Mutating a nanobody against a TonB C-terminal domain-containing protein

The target was a TonB C-terminal domain-containing protein from an unclassified member of Candidatus Hydrogenedentes, or possibly one domain of that protein.

Target sequence: MARTPVRAERSEAKIVERLPTELDVWGSLVQRKVERLWVVPGGIALDAEETTAEVSFVVDRDGNLVGDPIIIKHASDLRLGESGLRAILLAAPFPPLPESFARSQQRVVYGFSLHR

Starting binder, a nanobody of 125 residues: QVQLQESGGGLVQPGGSLRLSCAASGFTISLYTMGWFRQAPGKEREFVAASASLLGRTNYADSVKGRFTISTDNAKNTVYLQMNSLNSGDTAVYYCAAGSLRLLGNFRPENIAYWGQGTQVTVSS

A model of the two together, with the target as the first chain:
């Protein structure tokens, strides 16, 4: 075998847990920021049983992370979740929550997926 | 069960070198800021070096910059401290420590989640 393994044709990073509708615009801004910072790991086998990782994090009203982000769903290759965690840490602080939003904090679950 | 086990301490002459190792179990070091503190007799525990390997970043106390190098081997779940050009001021118990990745640049004793037992380094004049 002389060729490099097939690379992912599609990679996707998106919020996967539904946000309150008041946060639709905010969620889009978060996604833009994370997408710019996510570096997709090379060499992940696409025939693995699981090619999605999910990271959970909490953002306060000022856009700062509250506590540590946590990988809550692991892909078969552990580097996928680690890459997502790195992207979230580098993306912080996020845009502030809207002033009209009643809660002082918001949980986000972010998915990082590779597809053929 | 979380455990940090240091090794590699000992007696060394001034100008000599030592390499400390810290093997971690019960957690994955790439998900933490890993680092070293030291405590000399009669002094407070002080920061030496830290590495957030996931972020590709390191930080050093001014007193050790250029002489000490922190590194990690994620496959072995082990962090190292290479100590060169040792002098009597480096005599201390050296502690391995793990803390939040968010604390890069503010790695302080009160922020540490896990501590090792310590390994003695003695620089004899």
């Amino acid at each position: 075998m002389a060729r490099t393994p097939v690379r992912a044709e599609r990679s996707e990073a998106k919020i996967v847990e539904r946000l309150p509708t008041e946060l639709d615009v905010w969620g889009s801004l978060v996604q833009r920021k994370v997408e710019r910072l996510w570096v997709v790991p090379g060499g992940i086998a696409l025939d693995a049983e699981e090619t999605t990782a999910e990271v959970s994090f909490v953002v306060d009203r000022d856009g700062n992370l509250v506590g540590d982000p946590i990988i809550i769903k692991h892909a078969s290759d552990l580097r996928l979740g680690e890459s997502g965690l790195r992207a979230i840490l580098l993306a912080a602080p996020f845009p502030p929550l809207p002033e009209s939003f009643a809660r002082s904090q918001q949980r986000v679950v972010y998915g990082f997926s590779l597809h053929r | 069960q979380v455990q940090l086990q240091e090794s590699g301490g000992g007696l060394v002459q001034p100008g000599g070198s030592l390499r400390l190792s810290c093997a971690a179990s019960g957690f994955t070091i790439s998900l933490y800021t890993m680092g070293w503190f030291r405590q000399a007799p009669g002094k407070e525990r002080e920061f030496v070096a830290a590495s957030a390997s996931l972020l590709g970043r390191t930080n050093y106390a001014d007193s050790v910059k250029g002489r000490f190098t922190i590194s990690t081997d994620n496959a072995k779940n082990t962090v190292y401290l290479q100590m060169n050009s040792l002098n009597s001021g480096d005599t201390a118990v050296y502690y391995c420590a793990a803390g939040s990745l968010r604390l890069l640049g503010n790695f302080r004793p009160e922020n540490i989640a896990y501590w090792g037992q310590g390994t003695q380094v003695t620089v004899s004049s």

The site on the target combined helix residues Glu82, Leu85, Arg86, Leu89 and Leu90, a loop running from Leu65 to Pro69, and the strand residue Ile71. It thus offered hydrophobic leucines alongside charged side chains. Numbering is sequential along each chain and follows no antibody scheme. All structures and binding outcomes described here were computed, not measured.

Each mutant was compared with its parent, the best design up to that point.

1. S100F replaced the binder's Ser100, in CDR3, which hydrogen-bonded to target Asp68. Against the parent, predicted binding came out worse, and serine was kept. The mutant could not be placed on the target with confidence. Phenylalanine has no hydroxyl to offer a carboxylate, and its ring may have been a poor fit where a small side chain had sat.

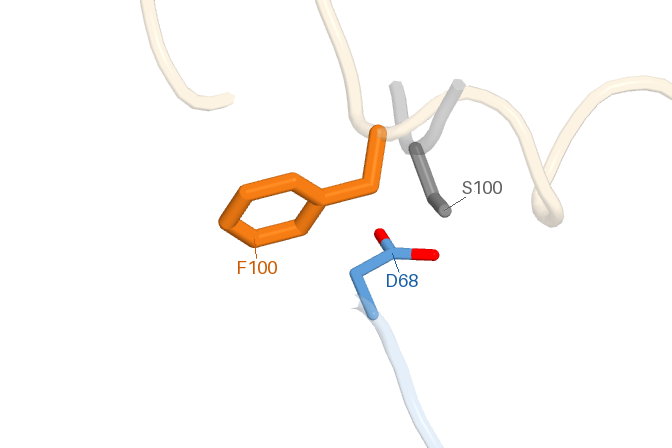
S100F is shown beside target Asp68, with the old side chain in gray, the new one in orange and the target in blue. Each close-up shows one of several predicted models, with close polar atoms joined by dashes; the description keeps to bonds found in a majority of the models.

2. L101I changed the next CDR3 residue, a leucine resting against target Leu89. With this mutation, binding was expected to be better, and the mutant became the parent. Ile101 still met Leu89 and also reached target Asp68, while binder Arg102 gained a contact with Leu89. Isoleucine branches closer to the backbone, which probably improved the fit without sacrificing hydrophobic character.

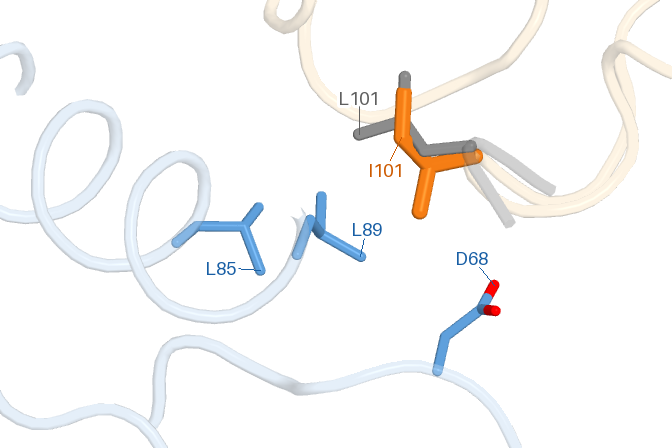
L101I is shown with target Asp68, Leu85 and Leu89.

3. R102W replaced a CDR3 arginine that hydrogen-bonded to the backbone of target Leu65 and Gly67 and lay against Leu65, Asp68 and Leu89. The binder was now predicted to engage the target far less readily, so the mutation was dropped. No reliable binding geometry emerged. A rigid indole presumably could not mimic arginine's flexible stalk and multiple hydrogen-bond donors.

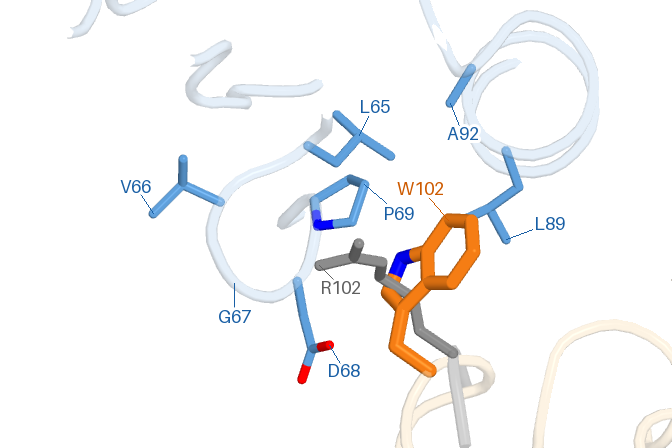
R102W is shown with the target's Leu65 to Pro69 loop, Leu89 and Ala92.

4. S30N/L54H/L55M/S100Y altered all three CDRs. In CDR1, Ser30 hydrogen-bonded to target Glu82. In CDR2, Leu54 lay against target Glu82, Leu85 and Arg86, and Leu55 against Arg86, Leu89 and Leu90. Ser100 bonded to target Asp68. Predicted affinity fell sharply, and the parent stood. The mutant's position was uncertain, and no single mutation could be blamed, although polar histidine on the helix and bulky tyrosine at position 100 were plausible liabilities.

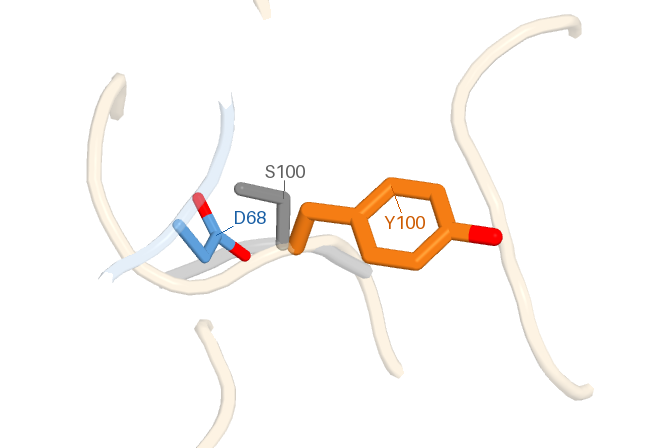
S100Y is shown near target Asp68, with the mutant laid onto the parent's pose.

5. L54I/S100R/R102A/L103N changed Leu54 on the target helix, Ser100 and Arg102 at the target loop, and Leu103, a CDR3 residue with no lasting target contact. In this mutant, the modelled association was far weaker than in the parent, and nothing was carried forward. There was no dependable complex to inspect. Alanine could not have made the side-chain hydrogen bonds of Arg102, but that cost was inseparable from the effects of the other mutations.

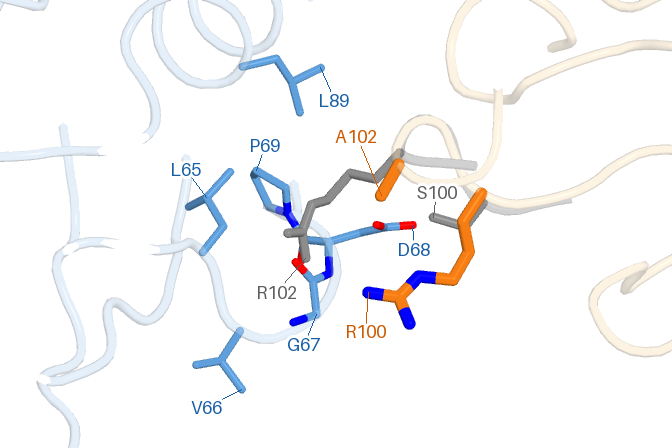
R102A and S100R are superimposed on the parent's pose, with target Leu65 to Pro69 and Leu89.

6. L31N replaced a CDR1 leucine that only grazed target Ile71, Glu82 and Leu85. Its effect was to reduce predicted binding greatly, so leucine stayed. The mutant had no convincing placement. Such light contacts did not readily explain so large a loss. Leucine may have sheltered a hydrophobic edge of the site, or supported the shape of CDR1, in a way that polar asparagine could not.

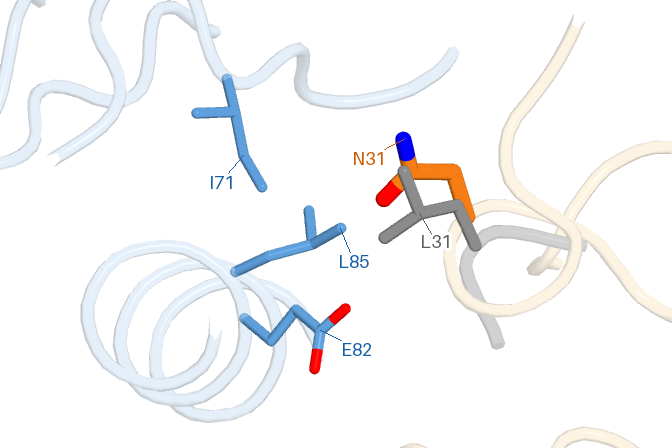
L31N is shown with target Ile71, Glu82 and Leu85.

7. L103G removed the side chain of binder Leu103, which had no consistent contact with the target. Compared with the parent, computed binding was better, and L103G joined L101I in the new parent. Gly103 made no stable contact either, so the contacts did not explain the gain. Glycine permits backbone angles that other residues disfavor, and may have let CDR3 settle with less strain.

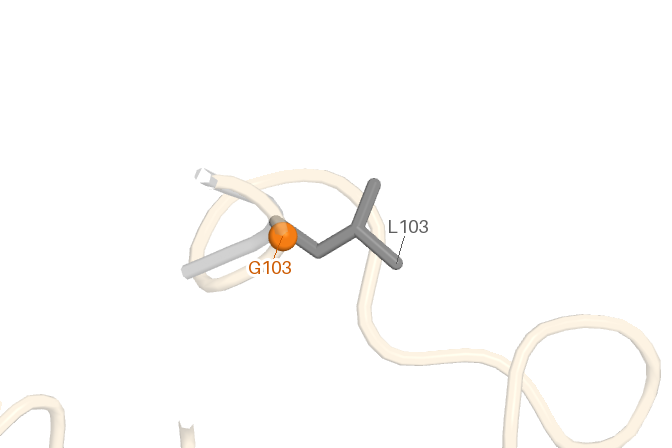
L103G is shown with no target residue close enough to be drawn.

8. S30N/L31I/S100T/I101N changed the serines bonded to target Glu82 and Asp68, the leucine that brushed target Ile71, Glu82 and Leu85, and the isoleucine seated against target Asp68 and Leu89. With these mutations, binding was expected to be far poorer, and all were discarded. The binding geometry was unresolved. Putting polar asparagine against Leu89 may have hurt, but any of the four could have contributed.

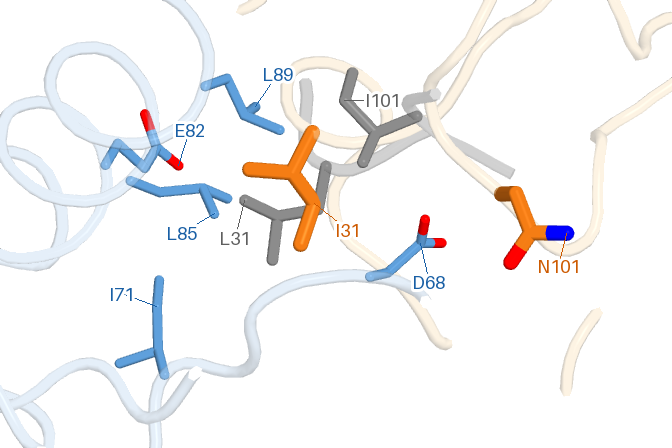
L31I and I101N are overlaid on the parent's pose, with target Asp68, Ile71, Glu82, Leu85 and Leu89.

9. G105A added a methyl group at a CDR3 position that had no regular partner on the target. The binder was predicted to bind about as readily as before, and the parent kept its glycine. Ala105 likewise made no sustained contact, suggesting that there was room for the methyl group but nothing for it to gain.

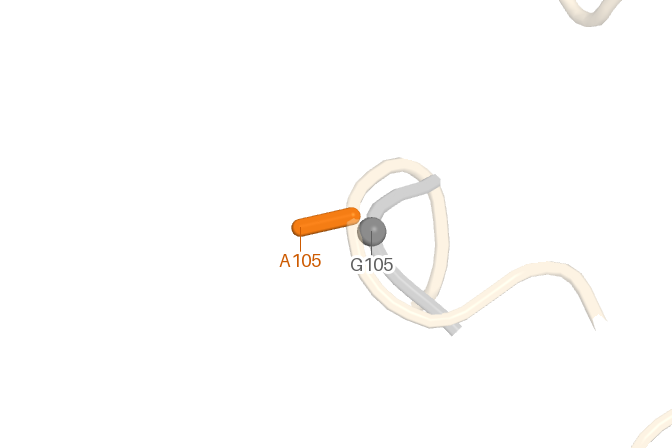
G105A is shown with no target residue near enough to appear.

10. R102G removed the arginine side chain that bonded to the backbone of target Leu65 and Gly67 and leaned on Leu65, Asp68 and Leu89. Predicted affinity dropped steeply, and arginine was retained. No trustworthy pose was found. Since both bulky tryptophan and minimal glycine had fared badly, the position probably depended on arginine's particular reach and hydrogen bonding.

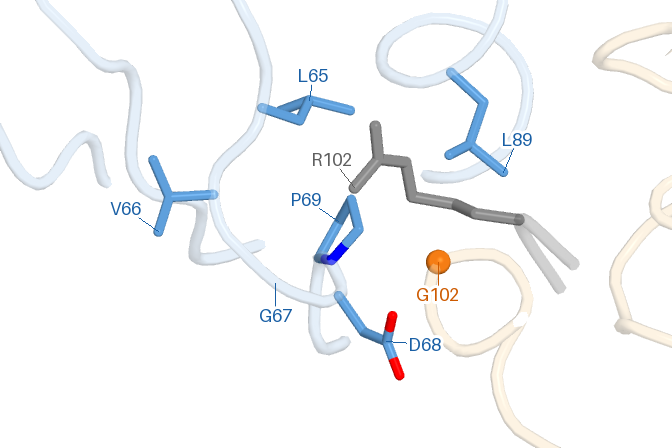
R102G is shown with target Leu65 to Pro69 and Leu89.

11. S100T, this time alone, added a methyl group to the serine bonded to target Asp68. In this mutant, the computed interaction was far weaker than in the parent, which stayed in place. Thr100 kept the hydrogen bond and also pressed against Asp68, but contacts elsewhere shifted. Binder Ser30 lost its bond to target Glu82, and binder Leu54 came off Glu82 and Leu85. Meanwhile, binder Thr28 gained a bond to Glu82, and binder Leu31 settled against Glu82 and Arg86. The extra methyl may have tilted the nanobody on the helix, so that even a conservative mutation disturbed the other CDRs.

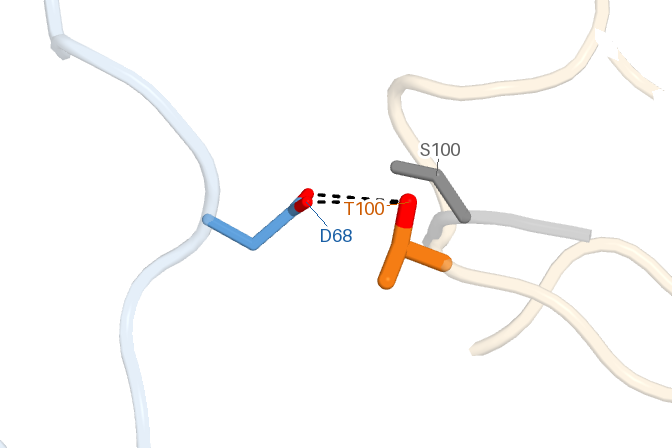
S100T is shown beside target Asp68.

12. S100D put an acidic side chain in place of the same serine, the hydrogen-bond partner of target Asp68. It cut predicted binding severely and was set aside. The complex could not be modelled with confidence, but repulsion between two carboxylates was a likely cause. Together, the phenylalanine, threonine and aspartate mutants suggested a need for a small, unbranched hydrogen-bond donor.

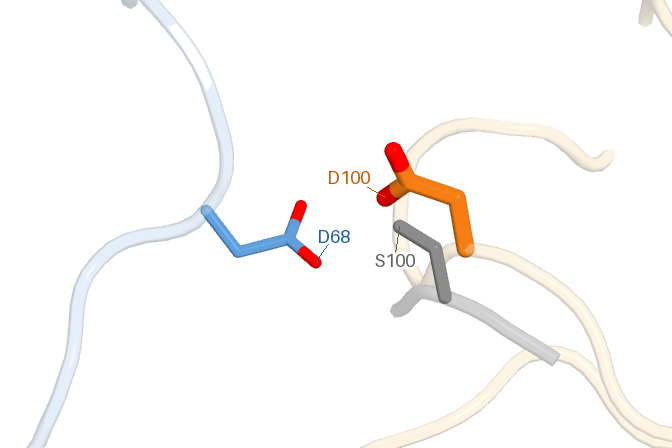
S100D is shown next to target Asp68.

13. I101W introduced a large aromatic residue where binder Ile101 met target Asp68 and Leu89. Relative to the parent, predicted binding was far worse, and isoleucine remained. The mutant's contacts could not be established. Given the earlier preference for isoleucine over leucine, shape seemed to matter here as well as hydrophobicity, and the indole was probably too large.

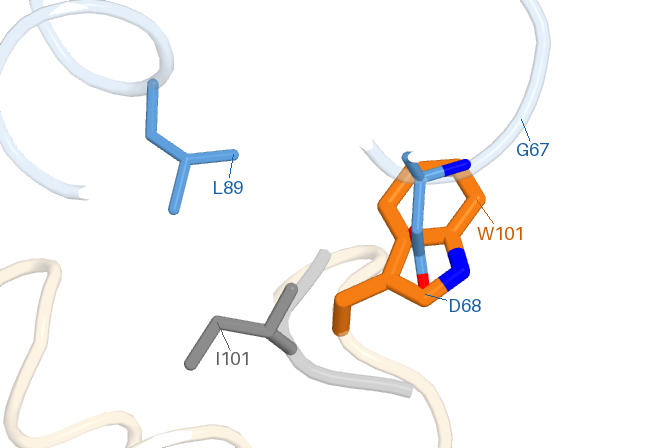
I101W is laid onto the parent's pose, with target Gly67, Asp68 and Leu89.

14. T28S/S30T/S53W/P109S changed two CDR1 residues: Thr28, which skimmed target Glu82, and Ser30, which hydrogen-bonded to it. Ser53 in CDR2 and Pro109 in CDR3 had no persistent target contacts. With these mutations, binding was expected to be better, and all four passed into the new parent. Thr30 kept the hydrogen bond and also packed against Glu82. Ser28 and Trp53 touched Glu82 only lightly, and Ser109 had no steady partner. Closer packing around Glu82 may have helped, but no mutation was tested alone, so the credit belonged to the set.

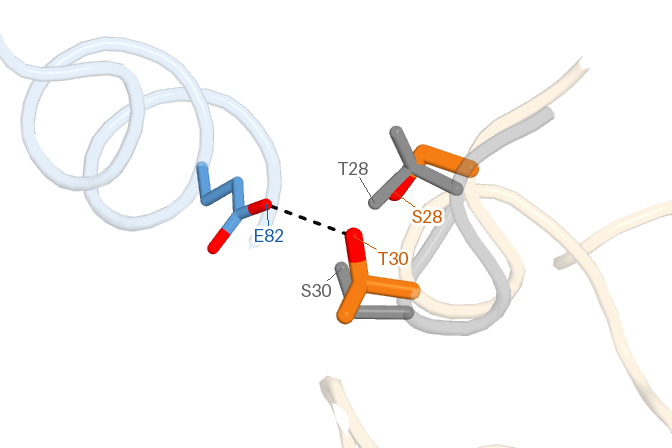
S30T and T28S are shown with target Glu82.

15. T30N replaced the new threonine, which both bonded to and rested on target Glu82. The binder was predicted to bind much as before, and the parent was retained. Asn30 made both kinds of contact with Glu82, although a hydrogen bond between the backbone of binder Leu54 and target Arg86 was lost. An amide could apparently stand in for the hydroxyl. This suggested that Asn30 was not the main problem in mutants 4 and 8, though their backgrounds differed.

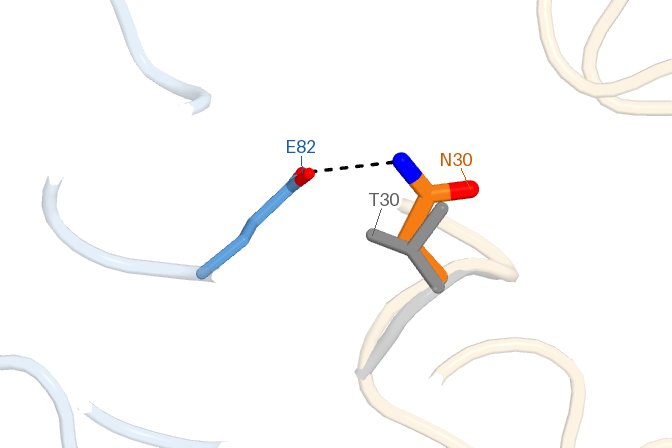
T30N is shown beside target Glu82.

The best design overall was mutant 14, which carried T28S/S30T/S53W/L101I/L103G/P109S relative to the start. It was predicted to bind far better than the starting nanobody, and its interface was modelled with confidence.

Final sequence: QVQLQESGGGLVQPGGSLRLSCAASGFSITLYTMGWFRQAPGKEREFVAASAWLLGRTNYADSVKGRFTISTDNAKNTVYLQMNSLNSGDTAVYYCAAGSIRGLGNFRSENIAYWGQGTQVTVSS

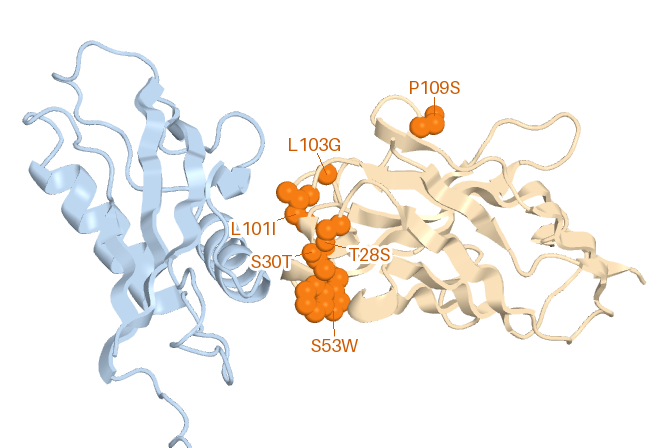
The whole final complex is shown with the target in pale blue, the binder in pale orange and the side chains that differ from the start as orange spheres.

At the target loop, the predictions favored a closely fitted stretch of CDR3. This meant a small serine at binder position 100 to bond with Asp68, a compact hydrophobic isoleucine at 101 against Asp68 and Leu89, and an arginine at 102 to reach the backbone of Leu65 and Gly67. Glycine was preferred to leucine at 103, although neither held the target.

At the target helix, they favored a neutral hydrogen-bond donor at binder position 30 facing Glu82, with threonine and asparagine about equal. Binder Leu54 and Leu55 covered the helix from Glu82 to Leu90, though neither was mutated alone, and Leu31 was worth keeping despite its faint contacts. The changes to avoid, by these predictions, were added bulk, branching or negative charge at 100, a large ring at 101, loss of arginine at 102, and a polar residue such as asparagine at 31.